A binder for this site had to cover a patch of aromatic rings, methionine and proline while also accommodating the positive charges and exposed backbone around it. The site belonged to a phage-associated Cro-like protein from Lactobacillales, and the sequence used may represent just one domain. However plausible they seem, all structures and binding effects here were computed, not measured.

Target sequence: MPNGTRISLRAARINANMTQDEAAKELSKYFGMKISRQRVMKYEENPQQTPPGFGQGFSTIYSIPIEVINFGREST

The starting design, an 89-residue minibinder: SPAANLTMEELASFDFAKVSSEEAKEIILESARNIVREAREKGAEEGGEAGAEKGAQKAKDKVIDVAMSAPPLSMEDKKEMMKLIEALQ

Predicted starting complex, target first:
Amino acid sequence: MPNGTRISLRAARINANMTQDEAAKELSKYFGMKISRQRVMKYEENPQQTPPGFGQGFSTIYSIPIEVINFGREST
Amino acid sequence: SPAANLTMEELASFDFAKVSSEEAKEIILESARNIVREAREKGAEEGGEAGAEKGAQKAKDKVIDVAMSAPPLSMEDKKEMMKLIEALQ
Repeated sequence: MPNGTRISLRAARINANMTQDEAAKELSKYFGMKISRQRVMKYEENPQQTPPGFGQGFSTIYSIPIEVINFGREST
Repeated sequence: SPAANLTMEELASFDFAKVSSEEAKEIILESARNIVREAREKGAEEGGEAGAEKGAQKAKDKVIDVAMSAPPLSMEDKKEMMKLIEALQ
């Protein structure tokens, strides 16, 4: 995907028609333990701080490829 | 055995690419026990039992971020580590 077609983590959630609380519930199902809404909020406010393991979680629950999500990090 | 017992700052900057998955788990868990304990004690000084619980949870969240970033850990290892870290007293 060209870089100009990536969307923010927040936009990915909105496109999936989820609130932050709903995204946290879906992540909790994915990881098999409670993931708080505050953790979702933290990563949306600071996307470059999103650990790869959580990035994969978001990709899965929003049903989009991880490369579509712009985490704000330079890559090479 | 000389398991590393890292501060939170040292743990966050540790290069896990040089260690095995078993070594990464040991380093993270051994460090987490002290990190969470110290955060609980500091929280208690600021706000009693409620402060202790908040301090411990903040520390657990930071350690979980490290585990979820550690290259040697498979996704199954990462999920297991989150559970172990959350269970720390």

The binder met the target with two helices. Helix 3 carried D61 and D65 toward the basic residues and I64 and M68 toward the nonpolar patch, while helix 4 contributed M75, K79, M82, K83 and E86. Each step made one replacement in the template, meaning the best design up to that point.

Step 1 was M68S. The binder's methionine lay against target F31, P51, G53 and F54, and its backbone formed a hydrogen bond with that of G53. Predicted affinity was far lower, and the starting design remained the template. The variant could not be placed reliably on the target. Serine could in principle keep the backbone bond, so the loss of nonpolar bulk was the likely cause.

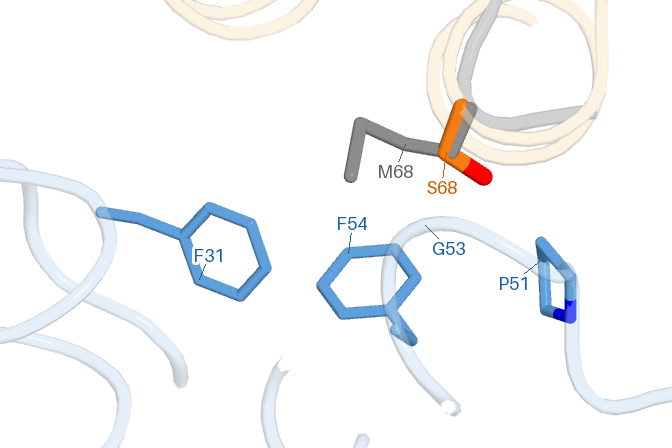
M68S is overlaid on the earlier pose, with the old side chain gray, the new one orange, and target F31, P51, G53 and F54 blue. Dashes in these pictures mark polar contacts in a single prediction; the description keeps to bonds found in a majority of the models.

Step 2, S69L, changed the next residue in helix 3, which only grazed target P51 and P52. The replacement was predicted to be very damaging and was dropped. No dependable binding geometry emerged, perhaps because there was too little room beside the prolines for leucine.

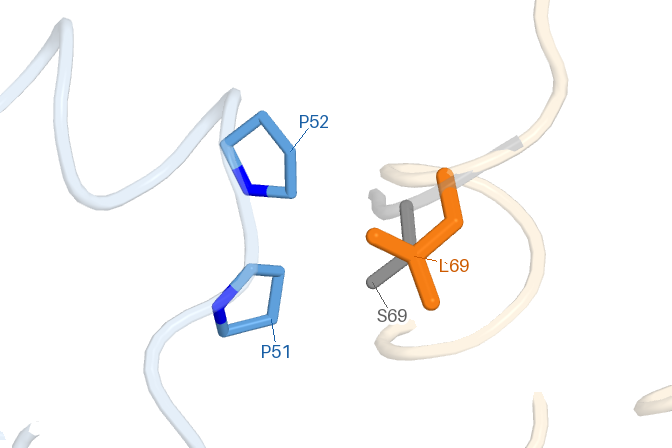
S69L is shown beside target P51 and P52.

Step 3 made D65E. The binder's aspartate formed salt bridges with target R39 and K42, hydrogen-bonded to Y43 and rested on P51. The predicted effect was strongly negative, so D65 stayed. The arrangement of the complex became uncertain. Since glutamate preserves the charge and adds one methylene, the reach of the side chain probably mattered.

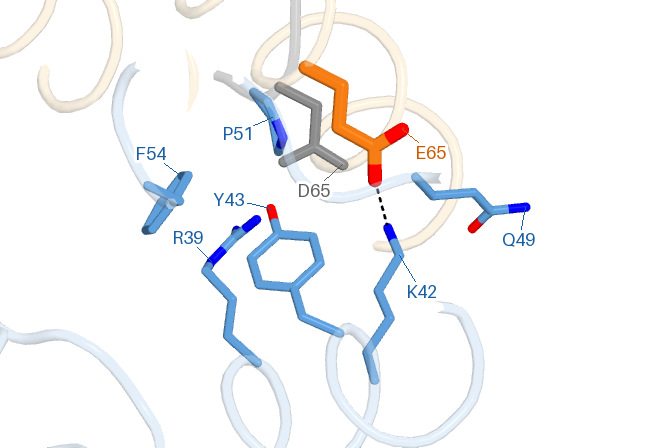
D65E appears among target R39, K42, Y43, Q49, P51 and F54.

In step 4, D65V put a small, branched hydrocarbon in place of the same partner of target R39, K42 and Y43. This was predicted to be very harmful and was not kept. No convincing complex was found, plausibly because valine can form neither the salt bridges nor the side-chain hydrogen bond.

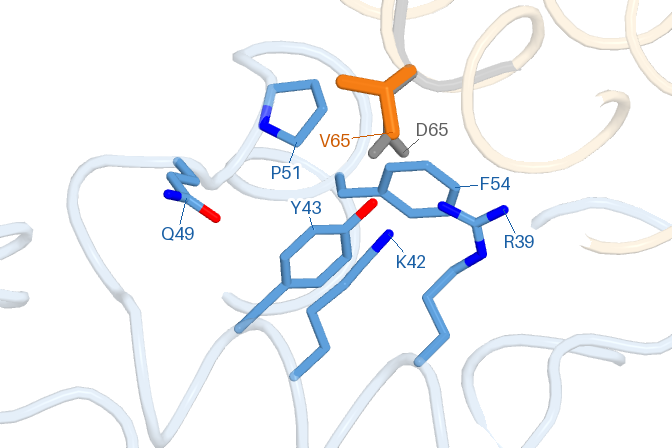
D65V is superimposed on the earlier pose near target R39, K42, Y43 and P51.

Step 5, M68F, substituted an aromatic ring for the methionine that sat among target F31, P51, G53 and F54. Predicted affinity was much lower, leaving the template unchanged. The binder had no well-defined position. Nonpolar character alone seemed insufficient, and a rigid ring may not fit where a flexible chain did.

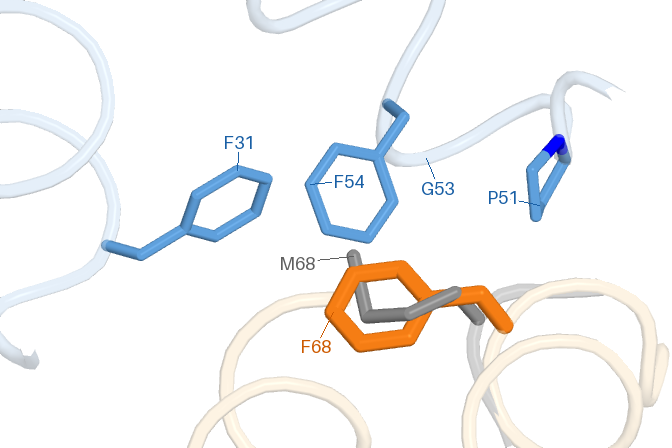
M68F is drawn with target F31, P51, G53 and F54.

Step 6 tried M68Y, offering the same four target residues a ring with a hydroxyl. It too was predicted to be severely damaging, and methionine was retained. The variant lacked a trustworthy bound structure. Tyrosine presumably shared the shape problem of phenylalanine and added a polar group that is costly to bury.

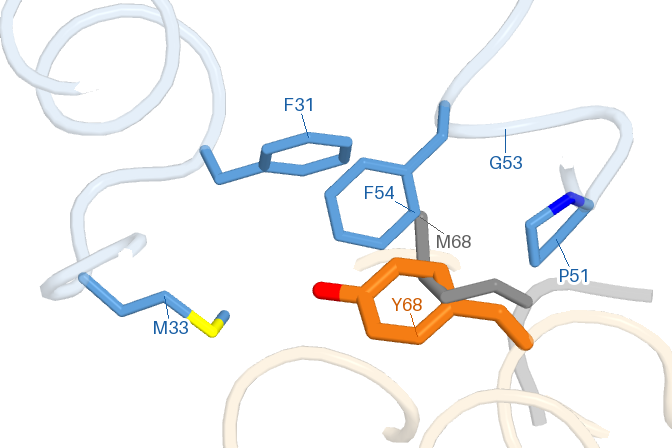
M68Y is seen with target F31, M33, P51, G53 and F54.

Step 7 was K79I in helix 4, where the lysine lay along target Y30 and F31 and hydrogen-bonded to the Y30 backbone. Predicted affinity was higher, and this variant became the template. I79 kept only the contact with target F31. A compact hydrocarbon may have suited that ring better than a long, charged side chain did, enough to outweigh the lost hydrogen bond.

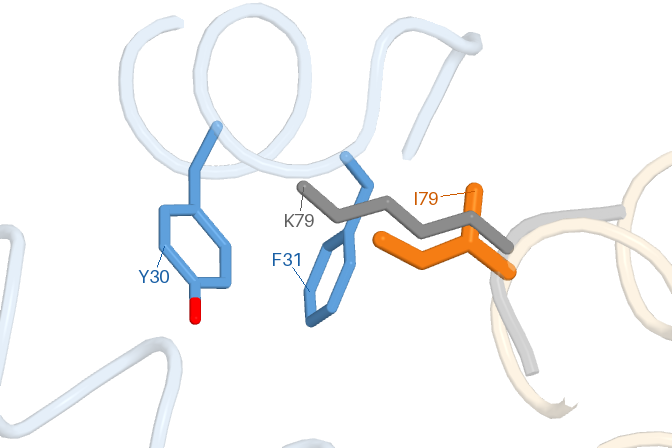
K79I is shown next to target Y30 and F31.

Step 8, Q57R, altered a helix 3 glutamine that had no consistent contact with the target. The replacement was predicted to be advantageous, and R57 joined I79 in the template. The arginine came near target R39, a like charge that would ordinarily repel it, so the contacts did not explain the gain.

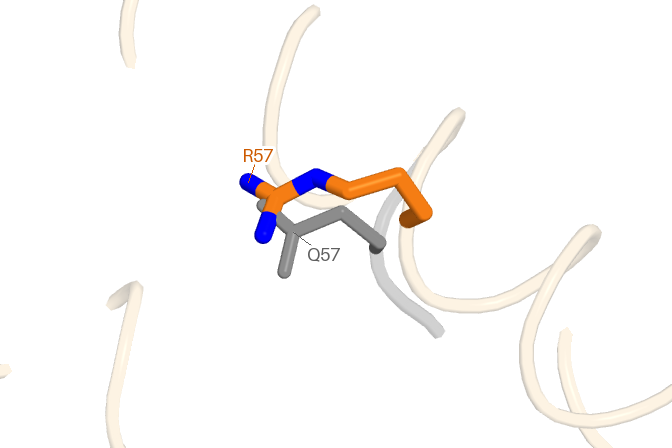
Q57R is shown with no target residue close enough to be drawn.

Step 9 introduced D65H at the aspartate that linked target R39, K42 and Y43. Its predicted effect was sharply negative, and it was discarded. The binding mode was left unresolved. Histidine is bulkier and mostly neutral, which probably made it a poor substitute for a carboxylate between two positive groups.

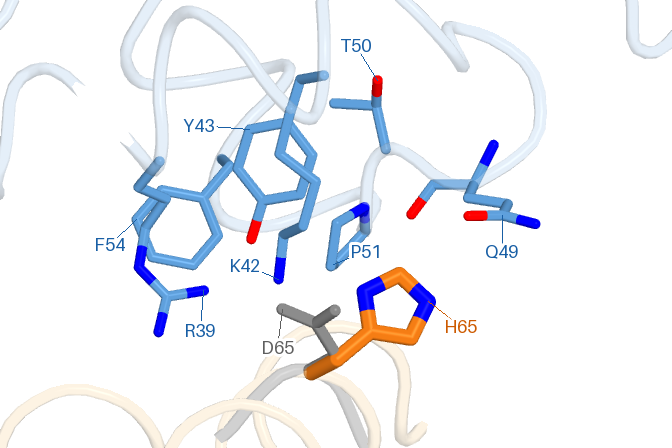
D65H is laid onto the earlier pose among target R39, K42, Y43 and P51.

In step 10, D61N exchanged the helix 3 aspartate that formed a salt bridge with target R39 for its neutral amide. Predicted affinity was lower, so D61 was retained. N61 still reached target R39, now through a hydrogen bond. The two side chains are nearly the same size, which suggested that the charge itself was useful.

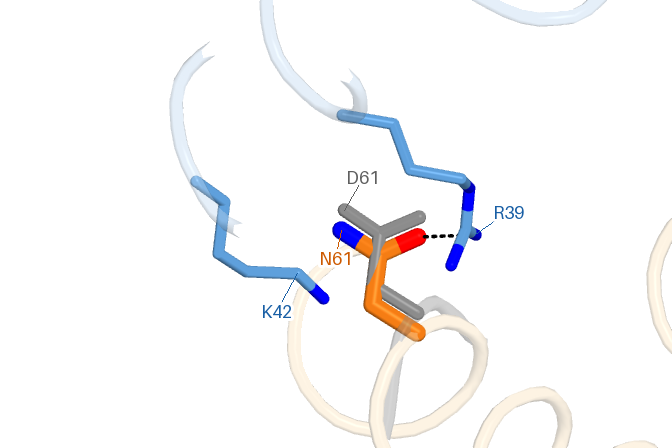
D61N appears beside target R39 and K42.

Step 11, S69M, put a long, flexible side chain where serine had lightly brushed target P51 and P52. It was predicted to be highly harmful and was set aside. No reliable placement was obtained. With branched leucine and unbranched methionine faring alike, size looked like the shared difficulty.

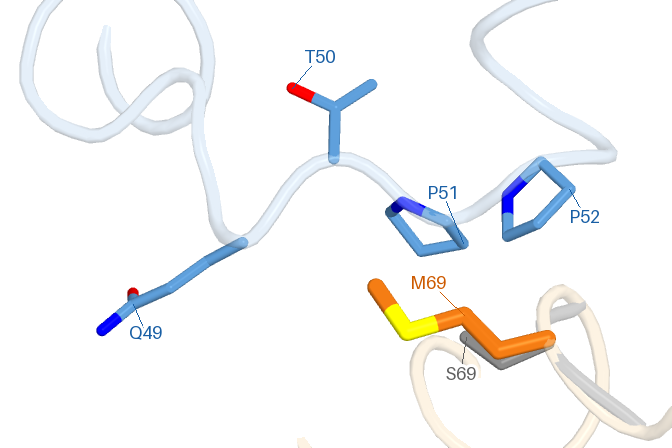
S69M is overlaid on the earlier pose by target Q49, T50, P51 and P52.

Step 12 made I79E at the binder's isoleucine resting on target F31. Predicted affinity was far lower, and I79 stayed. The complex could not be modelled with confidence. A carboxylate would probably lose water beside the phenyl ring and gain little in return, consistent with isoleucine outperforming both charged residues seen here.

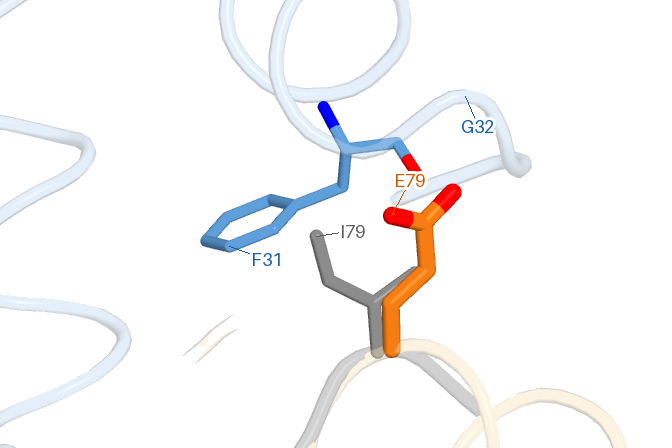
I79E is superimposed on the earlier pose near target F31 and G32.

Step 13 repeated D65E, now in the template carrying R57 and I79, where the aspartate still engaged target R39, K42, Y43 and P51. Again the replacement was predicted to be very damaging and was rejected. This time a bound structure was available, in which E65 kept all those interactions and also leaned on target Y43. The contacts thus did not account for the loss, although fitting a longer chain to the same partners may have imposed strain.

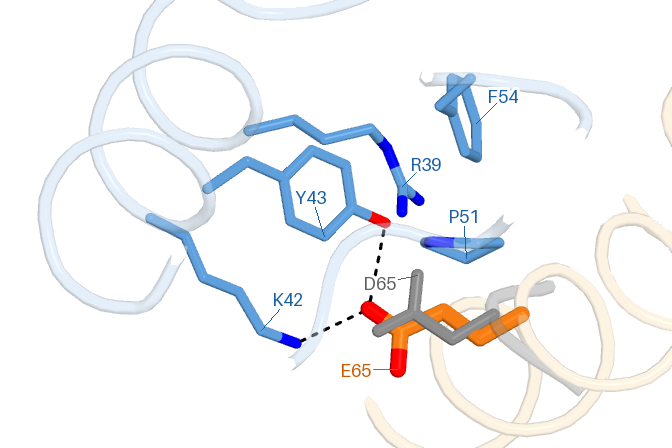
D65E is drawn with target R39, K42, Y43, P51 and F54.

Step 14 was I64M, at a helix 3 residue that touched target F54. The predicted effect was negative, and the template kept isoleucine. M64 contacted target M33 instead. Trading a branched side chain on an aromatic ring for a contact between two mobile methionines may have loosened the packing.

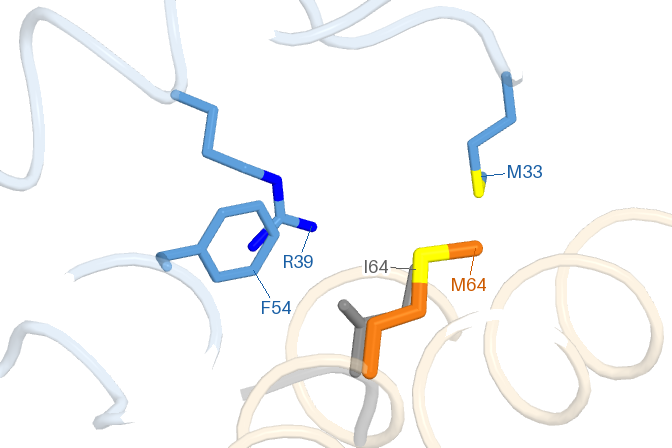
I64M is shown with target M33, R39 and F54.

Step 15, K83H, replaced a helix 4 lysine that lay against target M33. It was predicted to be helpful and was carried forward with R57 and I79. H83 hydrogen-bonded to the backbone of target F31 and sat against G32, while binder M75 gained contacts with target Y30 and F31. Glycine leaves the main chain accessible, and the compact, polar ring may have used that opening to seat helix 4 more snugly.

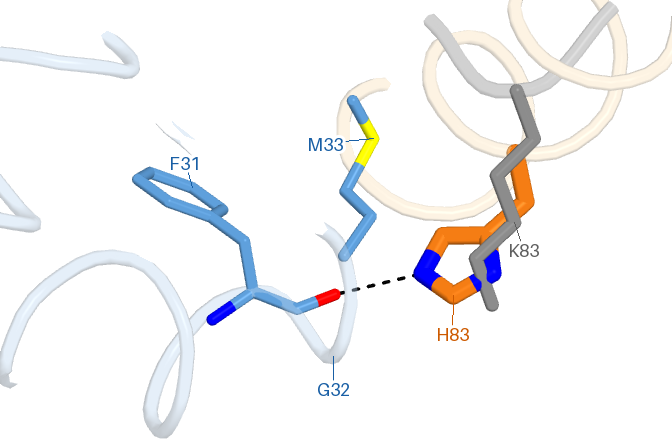
K83H appears alongside target F31, G32 and M33.

In step 16, M68V shortened the binder side chain that spanned target F31, P51, G53 and F54. Predicted affinity was much lower than for the new template, which stood. The variant found no clear position on the target. Valine was probably too short to fill the space, and it is also less favorable in a helix.

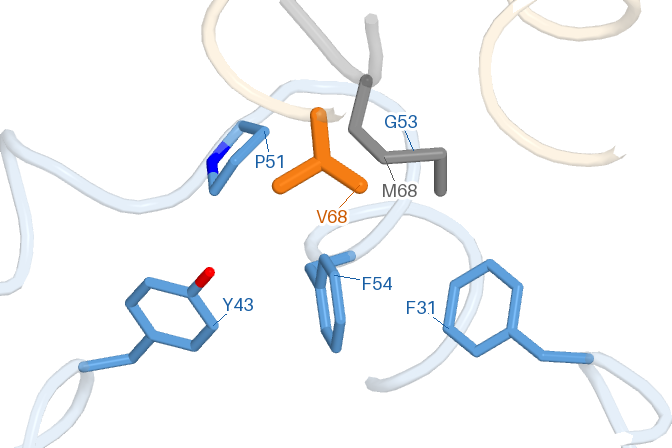
M68V is seen among target F31, Y43, P51, G53 and F54.

Step 17 made E86Y near the binder's C-terminus, where glutamate touched target M33. The replacement was predicted to be harmful and was not adopted. Y86 touched the same methionine and gained no new partner, so the contacts offered no clear explanation. The negative charge may have been worth more than extra aromatic surface at this edge.

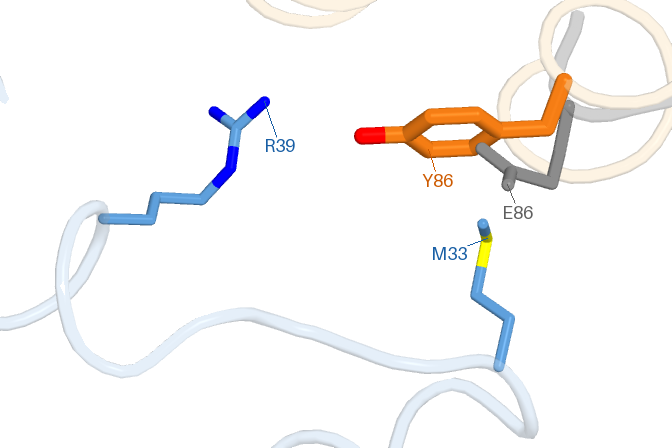
E86Y is drawn near target M33 and R39.

Step 18, M82Q, changed the helix 4 methionine nestled against target F31, M33 and F54. The predicted effect was heavily negative, and M82 remained. No credible bound arrangement resulted. Glutamine has a similar length, so the likely problem was an amide among nonpolar side chains unable to satisfy its hydrogen bonds.

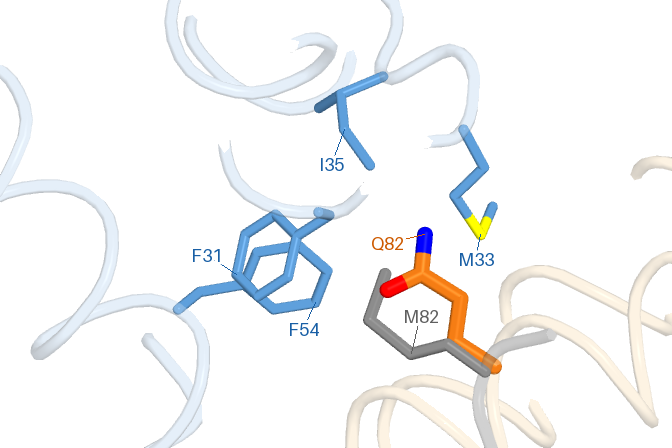
M82Q is laid onto the earlier pose with target F31, M33, I35 and F54.

Step 19 was M68I, a replacement of similar volume for the methionine contacting target F31, P51, G53 and F54. It was predicted to be severely damaging, and the template did not change. The binder's placement was again uncertain. Taken with serine, valine and the two aromatics, isoleucine suggested that this spot needed a long, unbranched, flexible side chain.

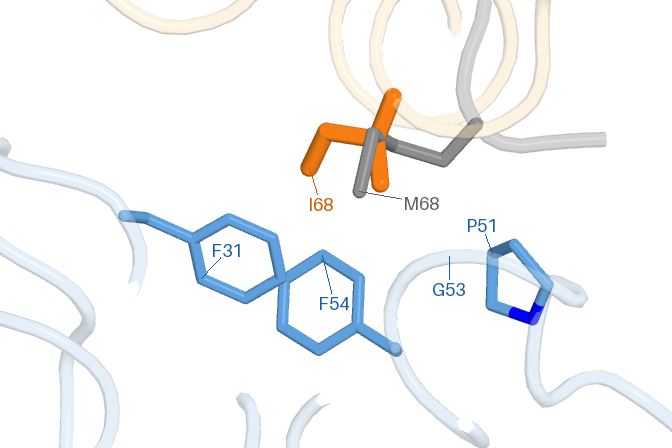
M68I is shown against target F31, P51, G53 and F54.

The best design overall was Q57R+K79I+K83H, with a confidently modelled interface and a predicted affinity far higher than that of the start.

Its sequence: SPAANLTMEELASFDFAKVSSEEAKEIILESARNIVREAREKGAEEGGEAGAEKGARKAKDKVIDVAMSAPPLSMEDKIEMMHLIEALQ

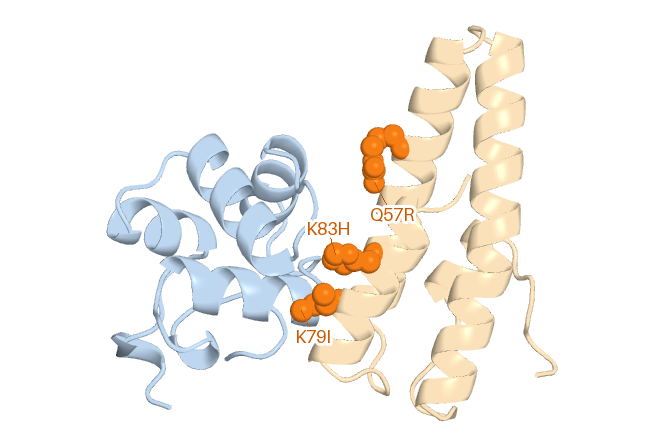
The whole final complex is shown with the target pale blue, the binder pale orange, and the side chains that differ from the start as orange spheres.

The predictions favored a closely fitted nonpolar center: binder M68 against target F31, P51, G53 and F54, binder M82 against target F31, M33 and F54, and binder I64 on target F54. Beside it they favored two aspartates in the binder, D61 for target R39 and D65 for target R39, K42 and Y43. At position 65, length appeared to matter as well as charge.

The predicted gains came from around that center. On helix 4, these were a branched hydrocarbon at 79 against target F31 and a histidine at 83 bonding to the target backbone, with binder M75 packing nearby. Arginine at binder position 57 was also favored, for no evident reason. The binder changes to avoid, according to the predictions, were shorter, branched or aromatic residues at 68, longer or neutral ones at 65, bulk at 69, an acid at 79 and a polar amide at 82. Removing the charge at 61, or placing methionine at 64 or tyrosine at 86, carried smaller but clear predicted costs.